User: What is the target, and where does the binder sit on it?

Model: It is a DJ-1/PfpI family protein from Streptomyces, possibly just one domain of it. The site spans helices, strands and loops, mixing hydrophobic side chains with charged ones.

User: The binder is a 120-residue nanobody, numbered sequentially along the chain rather than by an antibody scheme.

Target: MNRPVPTHRIALLAFPGIRAFDVSVITEVWGVDRTDRGVPAFELRRVAAGPAPVPMRGGLALTPDRTLAWLPRAGLVLVPGLDEHTAPAPEPVLAALRRAHARGTAIAALCGGAFTLAQAGLLDGRR

Starting nanobody: DVQLVESGGGLVQAGGSLGLSCAASGTFLMTILMGWYRQAPGKQREMVATSPIFFAPDYADSAKGRFTISRDNAKNTVYLQMNSLKPEDTAVYYCNYLVLGASLTVDSYWGQGTQVTVSS

A model of the two together, with the target as the first chain:
Amino acid sequence: MNRPVPTHRIALLAFPGIRAFDVSVITEVWGVDRTDRGVPAFELRRVAAGPAPVPMRGGLALTPDRTLAWLPRAGLVLVPGLDEHTAPAPEPVLAALRRAHARGTAIAALCGGAFTLAQAGLLDGRR
Amino acid sequence: DVQLVESGGGLVQAGGSLGLSCAASGTFLMTILMGWYRQAPGKQREMVATSPIFFAPDYADSAKGRFTISRDNAKNTVYLQMNSLKPEDTAVYYCNYLVLGASLTVDSYWGQGTQVTVSS
Repeated sequence: MNRPVPTHRIALLAFPGIRAFDVSVITEVWGVDRTDRGVPAFELRRVAAGPAPVPMRGGLALTPDRTLAWLPRAGLVLVPGLDEHTAPAPEPVLAALRRAHARGTAIAALCGGAFTLAQAGLLDGRR
Repeated sequence: DVQLVESGGGLVQAGGSLGLSCAASGTFLMTILMGWYRQAPGKQREMVATSPIFFAPDYADSAKGRFTISRDNAKNTVYLQMNSLKPEDTAVYYCNYLVLGASLTVDSYWGQGTQVTVSS
């Protein structure tokens, strides 16, 4: 299929133990439609291994809207930071990340450090 | 508060070149997108080129192959190199920054615009 104007597709990887704060920042930055201001359209999808809600601390849960099969459609994969002592990500998620990396898909990991870098005035565009 | 300072506009002959720059100052956490837009008299403002964080730049069809957006993140500055200029490129050019502010809100800031006039 020929696409004359690329879509900026972003996968937020969701699995148990991801930090709700990181999810909120990702959603605010890329999940709000600002095209009426001339900003390019971003397509943010919450991508998980299955349809079950993804638990987070504080009684919160994230509802996925795509499975890992969608990842090849994404131009950017965002990995939220994890709460301390969280179990490892499920193997299907890790395998999907390895495949995305092999395809050359941009992958950015968000953790407490990413927010610290922003607060210290270290500039955008680094990744 | 974020302030944008544009420079580089002016009068140029068709076929010529101009470089625009736009520097951001003020306090913010992250630049999400930097871009150039233009508005000709009687027309709506249109995208010329944008540089979103983590993605390659996007160009309007009218700019592809002639214009190049670039950025210097250390200086919070975005550039637009315009080559092979045509009279239909005549417009006021605006830079725009979409930023994540210190209060964790996303805000858009615009420059005052710089006139580019291409004579035949």

How are the variants judged?

Model: Each is compared with the parent sequence, the best design so far. All structures and outcomes here are computed, not measured.

User: What does L98->Y + G101->F + V106->P do in CDR3?

Model: It gives a predicted gain and becomes the parent sequence. Y98 keeps leucine's packing on target R34 and V39, and adds hydrogen bonds to R34 and the V29 backbone. P106 retains target E28 but trades R34 for V29, while position 101 makes no steady contact either way. The pose shifts, and binder D107 forms a salt bridge with target R37. No single swap can take the credit.

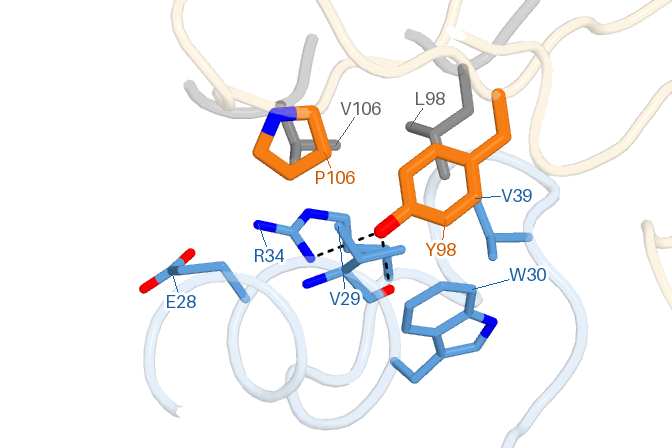
L98->Y + V106->P near target E28, V29, R34 and V39, with old side chains gray, new ones orange and target residues blue. Here and below, any dashes link polar atoms that lie close in one sampled model; the text follows the consensus of the predictions, so the two can differ.

User: And T50->F in CDR2?

Model: The prediction is about level, so the parent sequence stays. Threonine only grazes target P40, whereas phenylalanine packs on V5, H8 and P40. Binder P106 loses target V29, however, which may offset the extra packing.

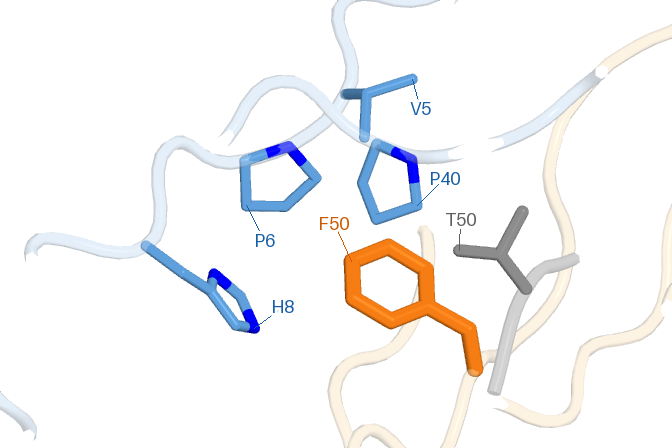
T50->F beside target V5, H8 and P40.

User: What about P106->G?

Model: A large predicted loss, with no reliable binding pose. Proline rests against target E28 and V29. Glycine removes that surface and probably loosens the loop.

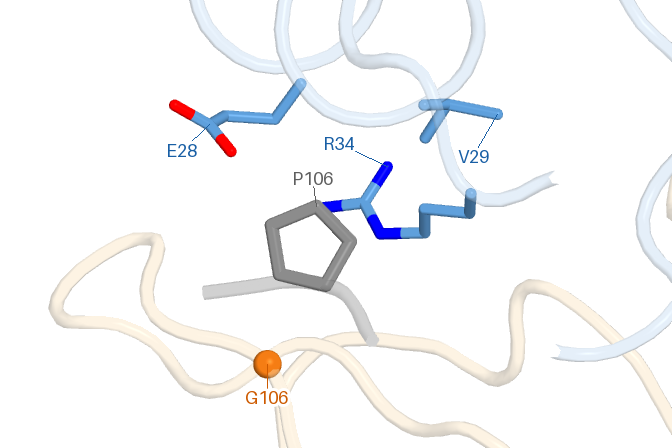
P106->G beside target E28, V29 and R34.

User: And P106->D?

Model: This is a predicted loss. Aspartate forms a salt bridge with target R34 but sits near the like-charged E28. The pose shifts, and binder Y37 loses its hydrogen bond to the target G38 backbone. Repulsion and the loss of proline's packing plausibly outweigh the new bridge.

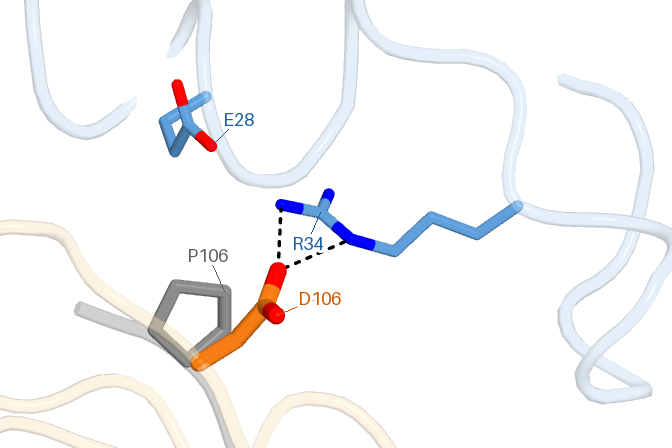
P106->D near target E28 and R34, with the old binder laid onto the new pose.

User: How does F55->I fare in CDR2?

Model: There is little predicted change, and F55 stays. The ring touches target H8, I10, G75 and L76, while isoleucine keeps only L76. As the pose shifts, binder D58 loses its hydrogen bond to target H8, but binder Y98 reaches target F42, perhaps compensating.

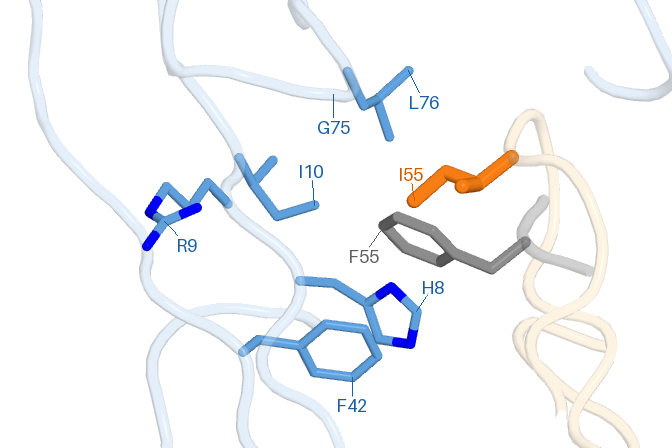
F55->I among target H8, I10, G75 and L76.

User: What happens with Y98->R?

Model: The predicted loss is large, and the binder has no dependable placement. Tyrosine both packs and hydrogen-bonds between target V29, R34 and V39. Arginine likely suffers from lacking the ring and bringing positive charge near R34.

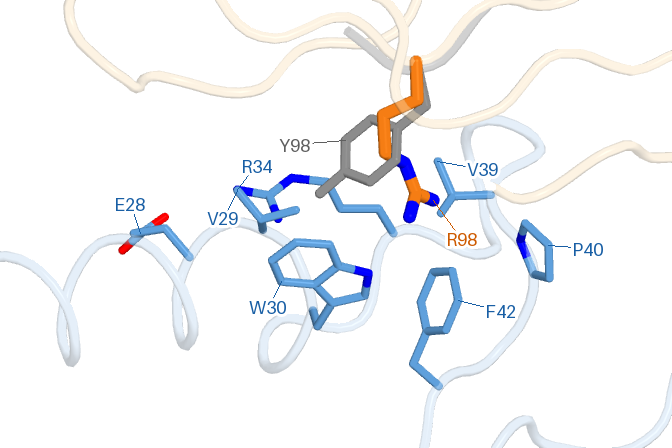
Y98->R near target V29, R34 and V39, with the variant laid onto the earlier pose.

User: And I32->Y in CDR1?

Model: That brings a large predicted loss, leaving the pose uncertain. Isoleucine nestles against target V29 and W30, where a longer ring with a polar tip may not fit.

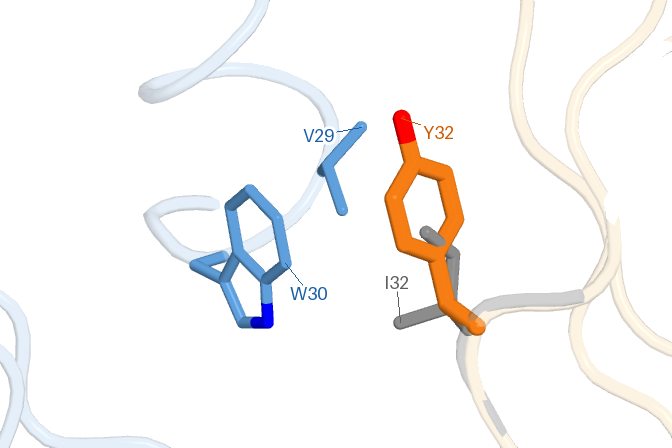
I32->Y beside target V29 and W30.

User: What about P52->Q + L104->V + P106->R?

Model: Together they cause a large predicted loss, with no trustworthy pose. In the parent sequence, P52 brushes target H8, L104 lies on F21 and V25, and P106 on E28 and V29. Shortening L104 or losing the proline at 106 could disrupt packing, but the three effects cannot be separated.

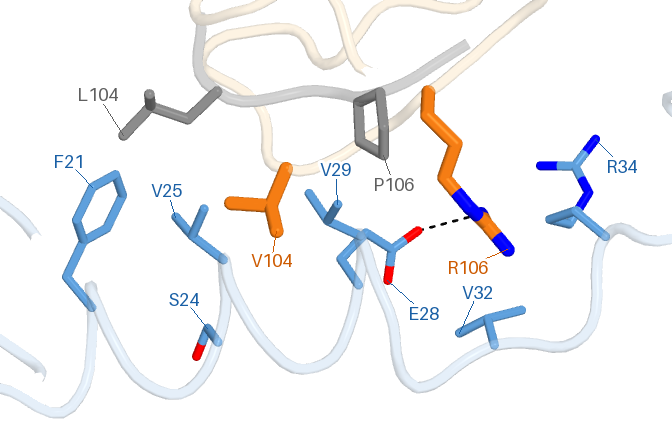
L104->V + P106->R near target F21, V25, E28 and V29.

User: And P52->V alone?

Model: A predicted gain, making this the new parent sequence. Where proline hardly reaches target H8, valine packs on H8, W30 and F42, and binder I53 now meets W30 too. A small branched hydrophobe seems to fill this aromatic corner well.

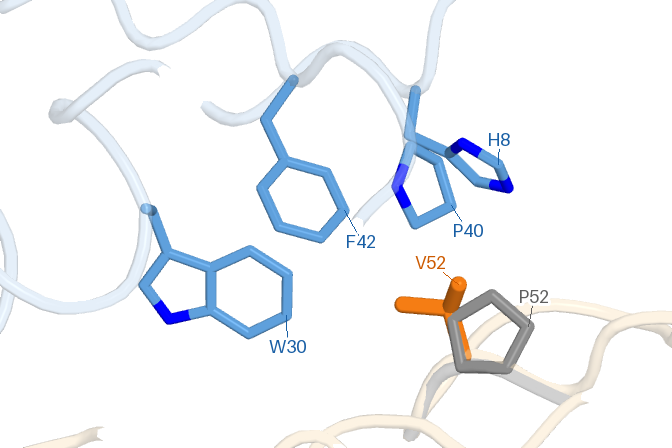
P52->V among target H8, W30 and F42.

User: How does I32->Q + I53->G + F54->L do?

Model: It shows a large predicted loss, and no convincing pose emerges. Binder I32 covers target V29 and W30, I53 touches W30, and F54 lies on L76 and A108. Each swap shrinks a hydrophobic contact surface or makes it polar, so any could contribute.

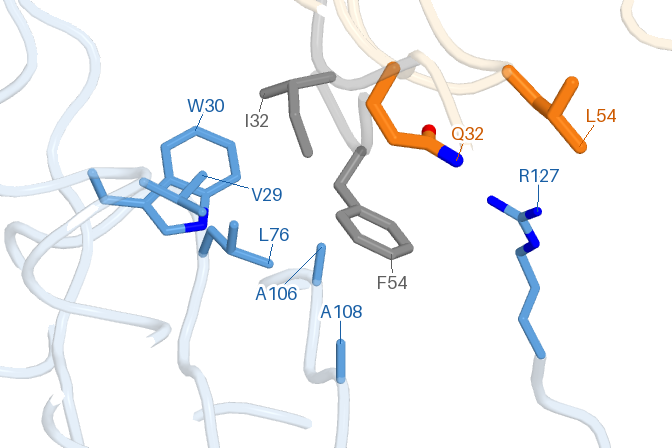
I32->Q + F54->L near target V29, W30, L76 and A108, with the variant laid onto the earlier pose.

User: What about I53->L?

Model: The result is a predicted loss. Isoleucine packs on target W30, but leucine makes no steady contact, and binder V52 also loses W30. The two isomers are equally large, so where the side chain branches appears to matter.

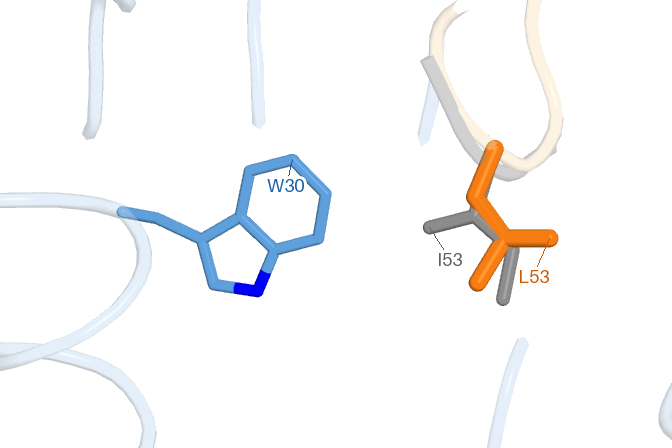
I53->L beside target W30.

User: And T31->I + I53->L + D58->T?

Model: This variant also registers a predicted loss. Position 31 has no steady contact before or after, and L53 only skims target W30. T58 gives up aspartate's hydrogen bond to target H8, merely brushing T7 and H8. Binder F54 picks up target A106, but that is not enough. Since I53->L loses on its own, the other swaps' effects are unclear.

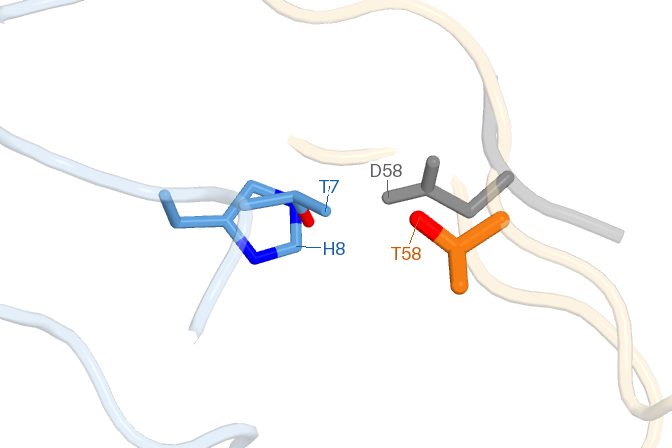
D58->T beside target T7 and H8.

User: What does S108->A do in CDR3?

Model: It yields a predicted gain and is carried into the parent sequence. Alanine keeps the backbone hydrogen bond to target R37 but drops serine's bond to the R37 backbone. The pose shifts: binder N96 now bonds to that backbone while binder W110 stops doing so, and binder Y37 packs on target G38. The benefit may come from this reseating.

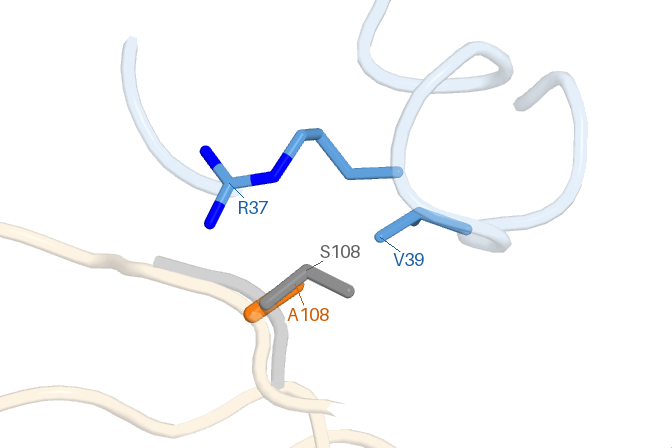
S108->A near target R37 and V39.

User: And D107->L?

Model: That comes out as a predicted loss. Aspartate's salt bridge with target R37 disappears, and leucine finds no lasting contact, suggesting that this spot rewards charge pairing.

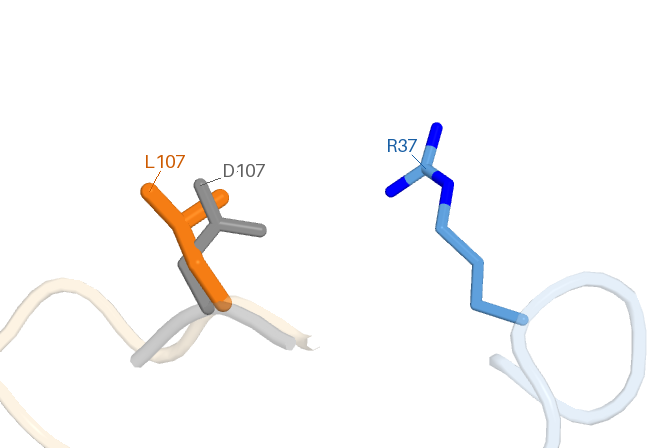
D107->L beside target R37.

User: What about F55->Y + L100->K + A108->G?

Model: A large predicted loss follows, with the pose unresolved. Binder F55 packs on target H8, I10, G75 and L76, L100 on V29 and F115, and A108 bonds through its backbone to R37. Adding a hydroxyl or a charge to hydrophobic contacts could be costly, as could glycine's flexibility, but none is tested alone.

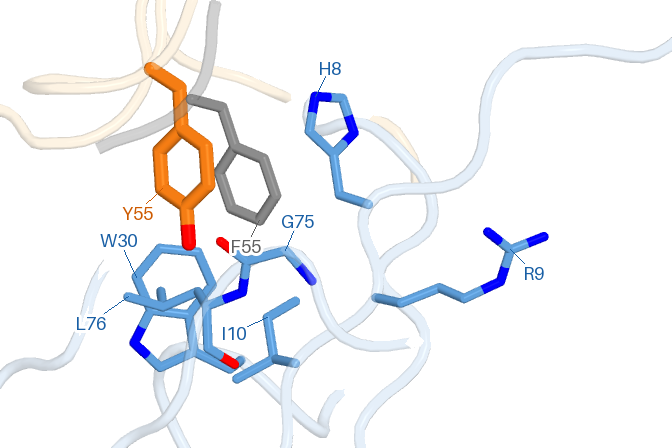
F55->Y near target H8, I10, G75 and L76, with the variant laid onto the earlier pose.

User: And Y98->K?

Model: It produces a large predicted loss, without a credible pose. Tyrosine now packs on target V29, R34, V39 and F42 while holding both its hydrogen bonds. Like arginine, lysine offers no ring and probably repels R34.

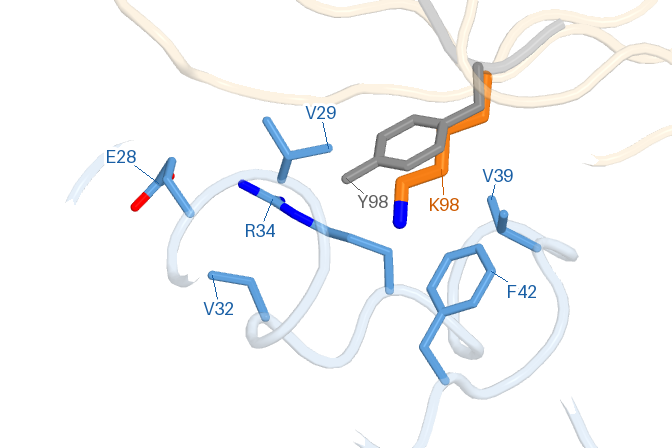
Y98->K among target V29, R34, V39 and F42.

User: Which design is best overall?

Model: The one carrying P52->V + L98->Y + G101->F + V106->P + S108->A. It is a large predicted gain over the start, with a confidently modelled interface.

Final nanobody: DVQLVESGGGLVQAGGSLGLSCAASGTFLMTILMGWYRQAPGKQREMVATSVIFFAPDYADSAKGRFTISRDNAKNTVYLQMNSLKPEDTAVYYCNYYVLFASLTPDAYWGQGTQVTVSS

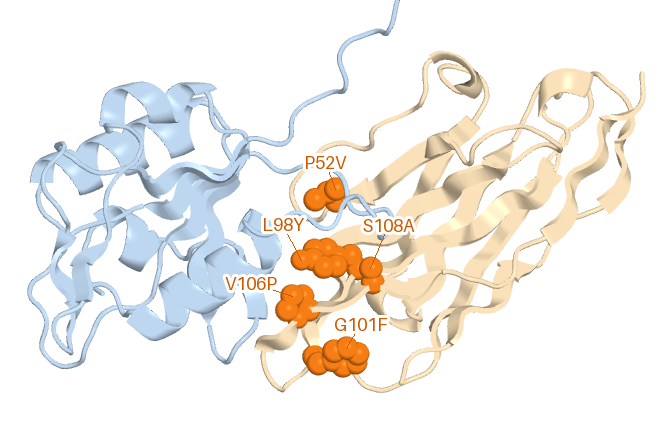
The whole final complex, with the target pale blue, the binder pale orange and side chains that differ from the start as orange spheres.

User: So what does this target want from a binder?

Model: The predictions favor closely fitted hydrophobic side chains around target V29, W30 and F42, supplied by binder I32, V52 and I53. They favor tyrosine at binder 98, packing and hydrogen-bonding at target V29 and R34, proline at 106 against target E28, and an acid at 107 for target R37. Alanine beats serine at 108.

Binder F54, L100 and L104 add hydrophobic packing, though none is changed alone, while position 55 tolerates isoleucine and position 50 phenylalanine. The predictions argue against positive charge at 98, glycine or aspartate at 106, tyrosine at 32, leucine at 53, and giving up the salt bridge at 107.